Side-chain swaps in a nanobody against a DUF2203 family protein

The target was a DUF2203 family protein from a Chloroflexota bacterium.

Target sequence: MREARLAAMPRHFSVEEANELLPELKVLLEQMLAARQRIVDGRKTWEPMMEKARGNGGGASGKQLFKDSDKIQVTLEQINEWGIIIKDVDTGLVDFPALRHGREVYLCWRLGEPHVEYWHEVDAGFAGRQPL

Starting nanobody, numbered sequentially along the chain: QVQLQESGGGLVQAGGSLRLSCAASGTTFRFYGMGWYRQAPGKEREFVATIILFDIPFYADSVKGRFTISRDNAKNTVYLQMNSLKPEDTAVYYCAVRRRFSEPPAYWGQGTQVTVSS

Backbone model:
Amino acid sequence: MREARLAAMPRHFSVEEANELLPELKVLLEQMLAARQRIVDGRKTWEPMMEKARGNGGGASGKQLFKDSDKIQVTLEQINEWGIIIKDVDTGLVDFPALRHGREVYLCWRLGEPHVEYWHEVDAGFAGRQPL
Amino acid sequence: QVQLQESGGGLVQAGGSLRLSCAASGTTFRFYGMGWYRQAPGKEREFVATIILFDIPFYADSVKGRFTISRDNAKNTVYLQMNSLKPEDTAVYYCAVRRRFSEPPAYWGQGTQVTVSS
């Protein structure tokens, strides 16, 4: 199923195609941010163990750090395979490559926004985004 | 494909400092672990430092408090600031990229020589 979806992914997204992915994208981004937060929250617990363990991730805290780090990486790879450009991991900001009047632009969406409602030039970014 | 290029090595007196750089090119690796390993003559290659997502660093005990790893995602470059250098830090330093924290590095640079004289 995932491989068939990737094979069908356009090089450029319509607004409708981008919006159709948002439910899955939201879940993946929320999972990634939760894993990031667990790493941050657990830092004081595992850092002393890491100093004494001479660079291994032993113990239960070490195993959770591996799981969370790997989850984040897998999630980023999934999003990239869809052709979505991750712009800011901390805020869940992504761009969808699209065409506007025959030229490439980015549809801009950030976690928490209900729909894709903005675009920007490929070299502009969030601050330069315009309403569709 | 993926290319890693180290720079910043050289000869330095004990107590001195050097800053190593590793520029990565190829596919996007800003979300991967980037790090440093070293190999002294007659010894096995050993872990020095790595930096993962959210700029979380890990260090070998032998370098903690003296070395600092950092990353510039815009330049796709990782740095190793080496302070209070000792003769035992003499080695070839290799940049490496790790796709998974639990796995060995997938990509290696050519290495840069660091020599610390007493």

All structures and effects below were computed, and none was confirmed by experiment.

The first mutant carried Phe101→Val in CDR3. Phe101 had rested against target Phe66, with its backbone hydrogen-bonded to target Asp70. Predicted binding was about the same, and the starting design remained the parent. The mutant could not be placed reliably on the target, so what valine touched was unclear.

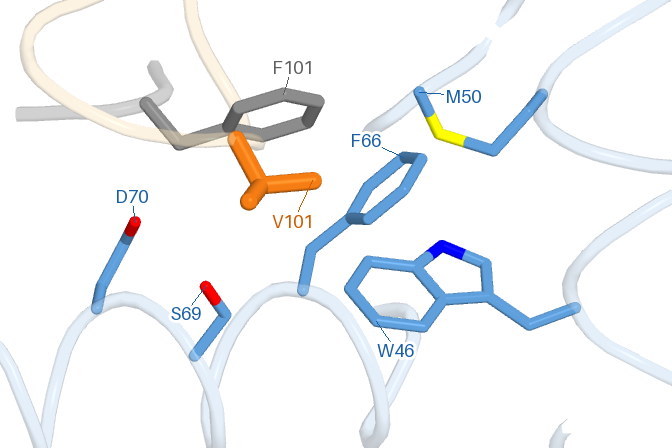
Phe101→Val near target Trp46, Met50, Phe66 and Asp70, with the old side chain in gray, the new one in orange and target residues in blue. The close-ups each come from a single predicted structure, whose polar contacts are dashed; only those that persist from model to model count as bonds in the text.

Next, Phe31→Tyr in CDR1 was paired with Ser102→Ala in CDR3. Phe31 had lain against target Leu76 and Ile86, while Ser102 only grazed target Phe66 and Asp70. The pair left predicted binding essentially unchanged and was dropped. Tyr31 kept Leu76 and made a backbone hydrogen bond to target Gln73, and Ala102 settled against Phe66. The binder's Arg30 and Phe101 lost hydrogen bonds, however, so gains and losses may have canceled.

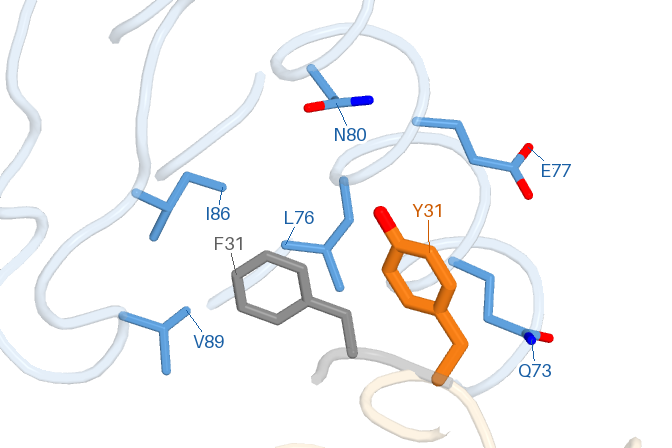
Phe31→Tyr beside target Gln73, Leu76 and Ile86.

Arg100→Ser changed a CDR3 residue that had leaned on target Asp70 and formed a salt bridge with target Glu77. The swap was predicted to impair binding and was not kept. No dependable pose emerged, but a short, neutral serine presumably could not replace arginine's reach and charge along this acidic stretch of helix.

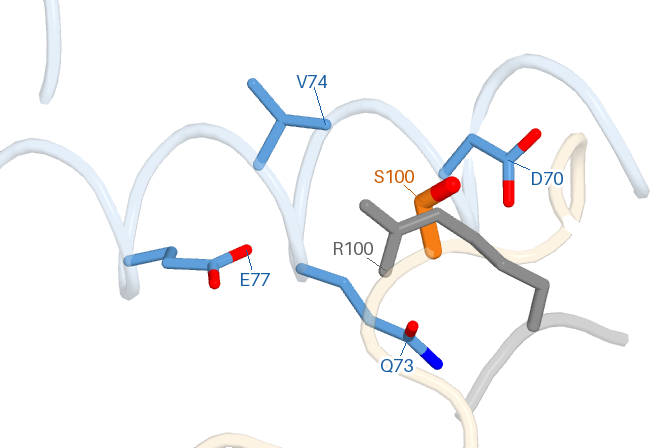
Arg100→Ser beside target Asp70, Gln73 and Glu77.

Arg100→Tyr was then combined with Ser102→Arg, replacing the partner of target Glu77 and the serine at the edge of target Phe66 and Asp70. Predicted binding was weaker, and the parent stood. The pose was again uncertain and the two effects could not be separated, but an arginine two positions along did not appear to substitute for Arg100.

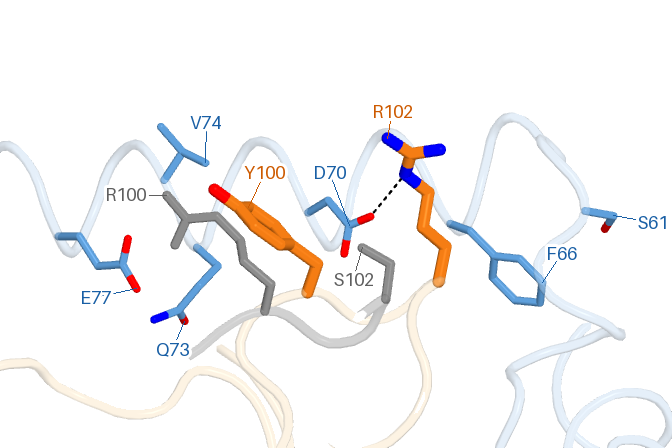
Arg100→Tyr and Ser102→Arg near target Phe66, Asp70 and Glu77.

Another mutant joined Tyr32→Ser in CDR1 with Phe54→Asn in CDR2. Tyr32 had brushed target Gln73 and Glu77, and Phe54 had nestled among target Arg36, Ile72 and Val89. Predicted binding hardly moved, so neither swap was retained. Ser32 only skimmed Gln73, and Asn54 found no lasting partner. The binder's Asp55 gained a salt bridge to Arg36, which may have offset the lost aromatic packing.

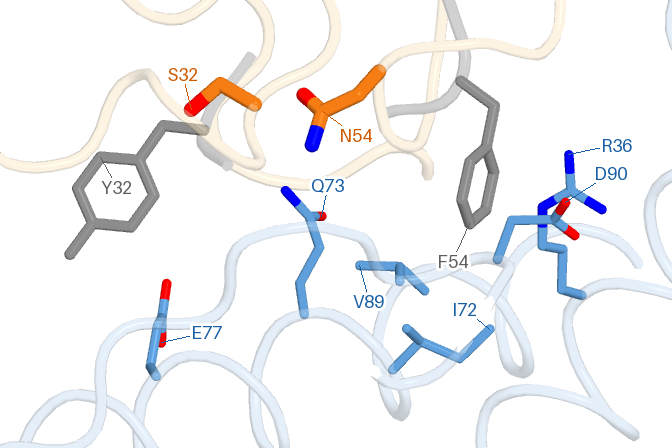
Tyr32→Ser and Phe54→Asn near target Arg36, Ile72, Gln73 and Glu77.

Arg30→Trp replaced a CDR1 residue that had hydrogen-bonded to the backbone of target Ile86. No real change in binding was predicted, and the swap was set aside. Tryptophan lay against target Leu76 and Ile86, and the binder's Tyr32 gained a hydrogen bond to target Glu77. The new contacts seemed to be an even trade for the old one.

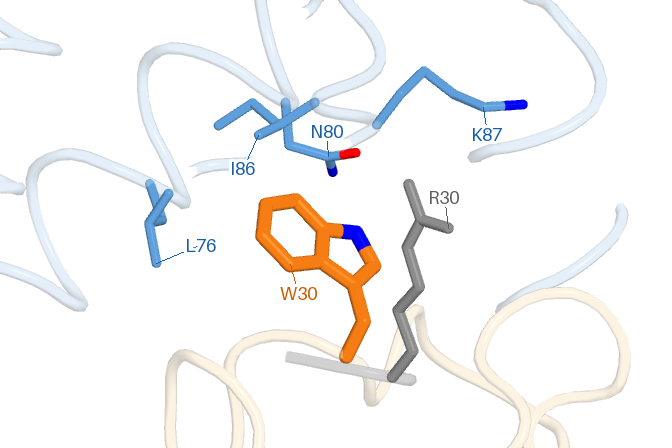
Arg30→Trp beside target Leu76, Asn80 and Ile86.

Phe31→Met and Tyr32→Ala together removed the ring on target Leu76 and Ile86 and the ring loosely adjoining target Gln73 and Glu77. Predicted binding stayed level, and the parent was unchanged. Neither new residue held a contact, and the binder's Arg100 lost its salt bridge to Glu77. Compensation may have come from the binder's Phe47, Phe54 and Phe58, which picked up target Met50, Leu76 and Ile39, respectively.

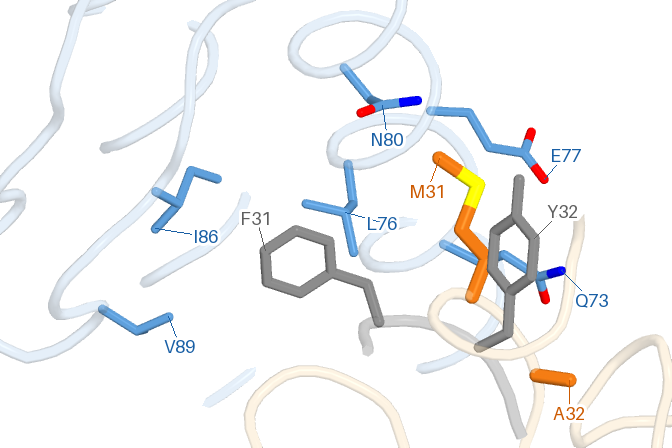
Phe31→Met and Tyr32→Ala near target Gln73, Leu76, Glu77 and Ile86.

Gly33→Asp added a side chain where CDR1 had only just reached target Gln73. The effect on predicted binding was negligible, and the glycine stayed. Asp33 did hydrogen-bond to Gln73, but a charged group gives up water to make such a bond, which may have left little net gain.

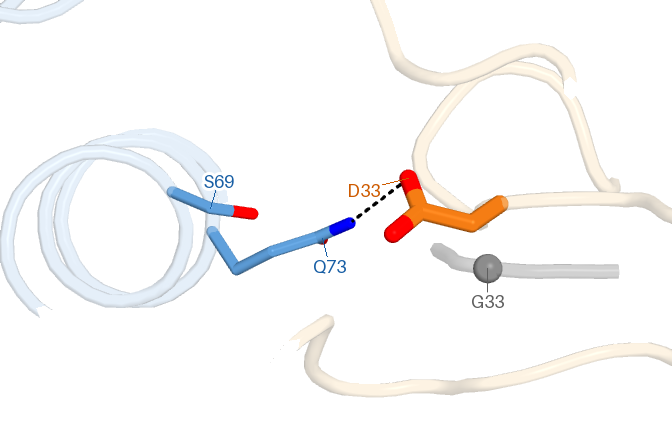
Gly33→Asp beside target Ser69 and Gln73.

Arg30→Gln and Tyr32→Arg were tried together. Arg30 had bonded to the backbone of target Ile86, and Tyr32 had made glancing contact with target Gln73 and Glu77. This mutant was predicted to improve binding and became the parent. Gln30 and Arg32 touched those same neighbors only lightly, while the binder's Phe101 gained contact with Gln73. Moving a positive charge toward Glu77 may have helped, but the contacts gave no clear explanation, and neither swap could be credited alone.

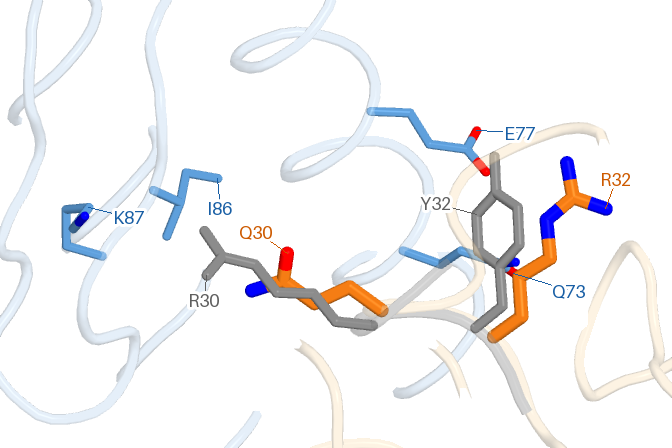
Arg30→Gln and Tyr32→Arg near target Gln73, Glu77 and Ile86.

On this parent, Pro57→Gly altered a CDR2 residue that had no consistent contact with the target. Predicted binding was much as before, and the proline was kept. Gly57 made a backbone hydrogen bond to target Arg43, perhaps balanced by the cost of ordering a more flexible loop.

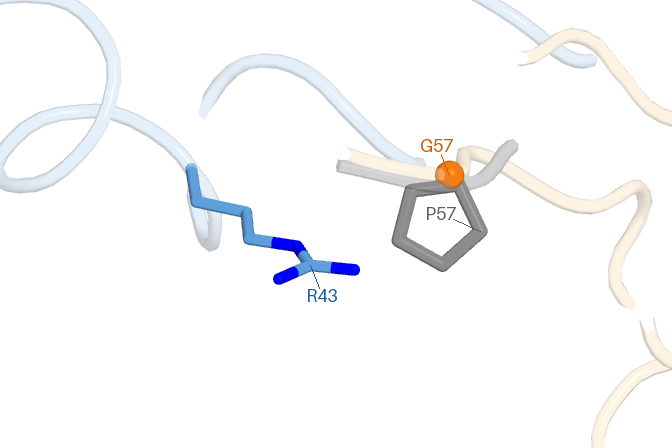
Pro57→Gly beside target Arg43.

Arg32→Leu was combined with Arg100→Asn. Arg32 had sat at the fringe of target Gln73 and Glu77, while Arg100 had lain along target Asp70 and Gln73 and paired with Glu77. Predicted binding was far weaker, and the mutant was discarded. The model could not settle on a pose. Removing both positive charges from this acidic patch was a plausible cause, consistent with the earlier replacements of Arg100.

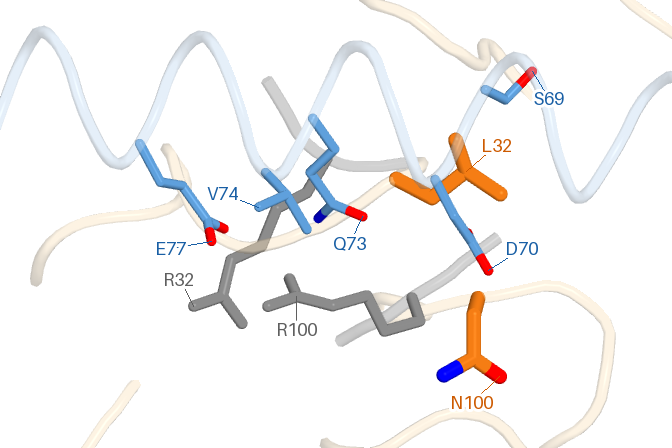
Arg32→Leu and Arg100→Asn laid onto the parent's pose, near target Asp70, Gln73 and Glu77.

Phe31→Pro replaced the ring that in this parent touched target Leu76, Asn80 and Ile86. The swap was predicted to diminish binding sharply and was rejected. No trustworthy pose was obtained. Since tyrosine and methionine had been tolerated here in double mutants, the likelier problem was proline's backbone, which lacks an amide hydrogen and could have distorted CDR1.

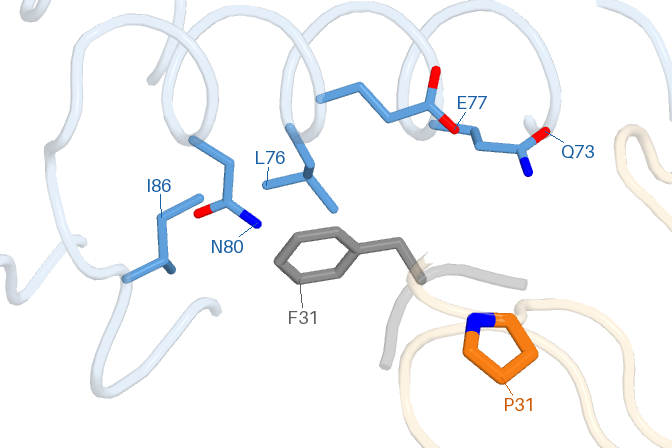
Phe31→Pro laid onto the parent's pose, near target Leu76, Asn80 and Ile86.

Phe54→Glu put an acid in place of the ring among target Arg36, Ile72 and Val89. Predicted binding was comparable to that of the parent, which was retained. The binder shifted on the target and left Glu54 without a stable partner, while its Leu53 met Arg36 and its Asp55 formed a salt bridge there. As with asparagine, neighboring residues appeared to make up for the ring.

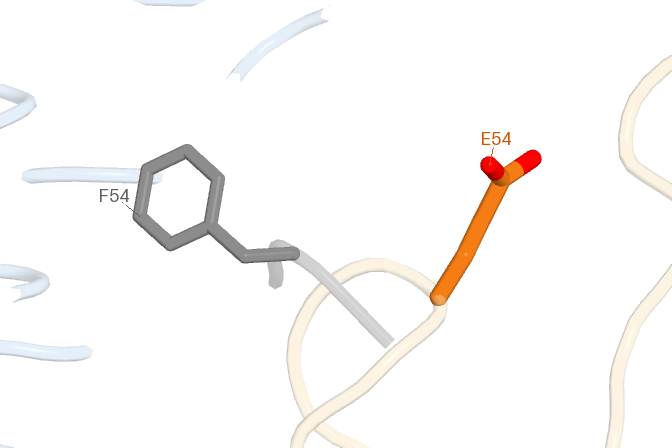
Phe54→Glu with the parent laid onto the mutant's pose, where no target residue is close enough to be drawn.

Phe58→Gly removed a CDR2 side chain that in the parent pressed against target Glu47. This swap was predicted to boost binding greatly, and the mutant became the new parent. Gly58 itself only skirted target Arg43, Trp46 and Glu47. Elsewhere, the binder's Ile52 reached target Ile39, its Phe54 reached target Met32 and Ala35, and its Asp61 no longer sat close to the like charge of target Glu51. The bulky ring had probably kept CDR2 from seating well against the helices.

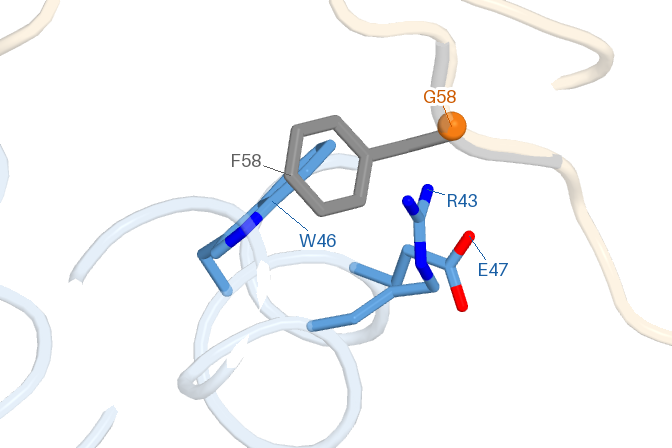
Phe58→Gly with the previous parent laid onto the mutant's pose, near target Arg43, Trp46 and Glu47.

Gln30→Arg and Gly58→Phe then restored two starting residues. Gln30 had been in faint contact with target Asn80, and Gly58 with target Arg43, Trp46 and Glu47. The pair was predicted to impair binding and was not carried forward. Arg30 regained its bond to the backbone of target Ile86, and Phe58 lay against Arg43, Trp46 and Glu47. But the binder's Ile56 lost target Arg36 and Val40, its Tyr59 lost a backbone hydrogen bond to Glu47, and its Asp61 again approached target Glu51. Given the preceding single swap, the returning ring was the likelier cause.

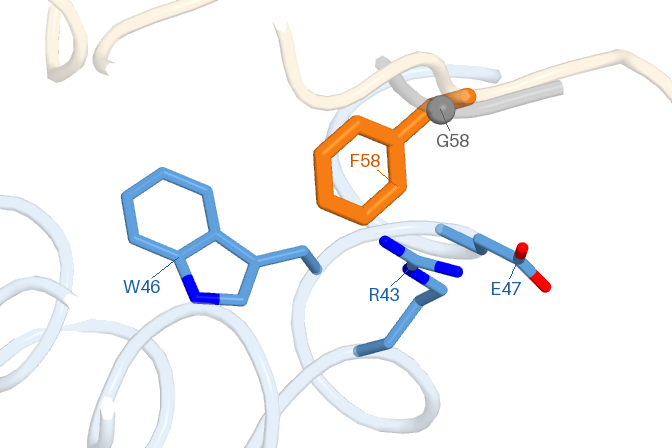
Gly58→Phe beside target Arg43, Trp46 and Glu47.

Phe101→Leu changed a residue that now touched target Phe66, Ser69 and Gln73 and made a backbone hydrogen bond to target Asp70. Predicted binding was stronger, and the swap was kept. Leu101 preserved the Phe66 contact and the Asp70 bond, while the binder's Leu53 and Phe54 lost target Ile39 and Val89, respectively. The contacts did not explain the gain. Leucine may simply have fitted better; the shorter valine had made no difference, though on a different parent.

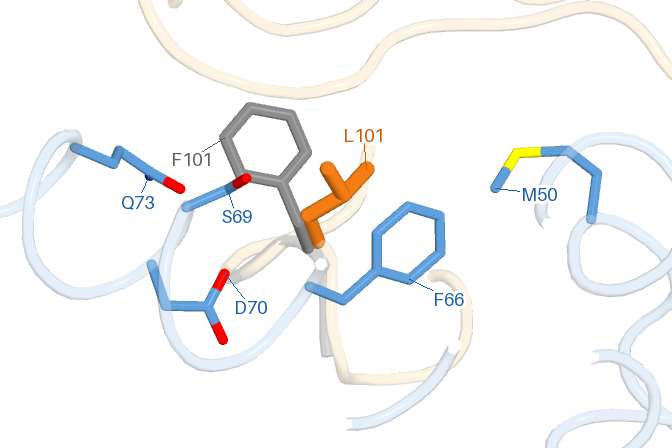
Phe101→Leu beside target Phe66, Ser69, Asp70 and Gln73.

This mutant was the best design overall, carrying Arg30→Gln, Tyr32→Arg, Phe58→Gly and Phe101→Leu. Its interface was modelled with confidence, and its predicted binding was far stronger than that of the starting nanobody.

Final sequence: QVQLQESGGGLVQAGGSLRLSCAASGTTFQFRGMGWYRQAPGKEREFVATIILFDIPGYADSVKGRFTISRDNAKNTVYLQMNSLKPEDTAVYYCAVRRRLSEPPAYWGQGTQVTVSS

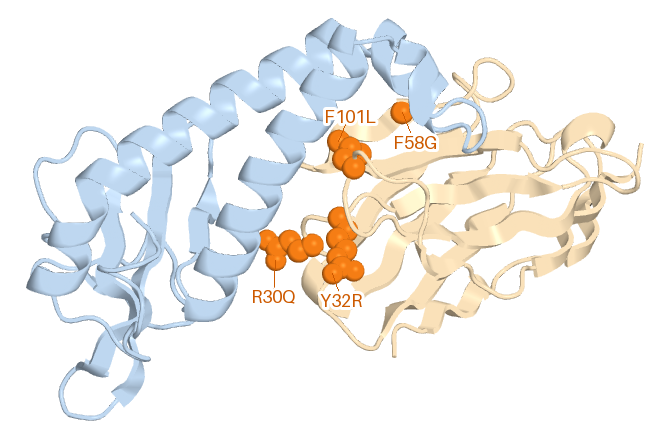
The final complex, with the target in pale blue, the binder in pale orange and the side chains that differ from the start as orange spheres.

Taken together, the predictions favored a binder that met the target's acidic Asp70–Glu77 stretch with long, positive side chains. In the final model, the binder's Arg32 and Arg100 both formed salt bridges with target Glu77, and its residues 99, 101 and 102 made backbone hydrogen bonds to target Gln73 or Asp70. A medium-sized hydrophobic residue suited binder position 101, against target Phe66, while the binder's Phe31 covered target Leu76.

The rest of the interface favored nonpolar contacts with room for CDR2 to come close. The binder's Phe54 and Ile56 covered the target helix from Met32 to Val40, and its Phe47, Thr50 and Ile52 gathered around target Trp46 and Met50. Glycine at binder position 58 appeared to let the flanking backbone bond to target Arg43 and Glu47. Position 54 had tolerated polar residues, but was varied only before that glycine was introduced.

The predictions argued against replacing the binder's Arg100, placing proline at position 31 or keeping a bulky ring at position 58. Extra hydrogen bonds at binder positions 33 and 57 brought no predicted benefit, whereas the largest predicted gain came from removing a side chain.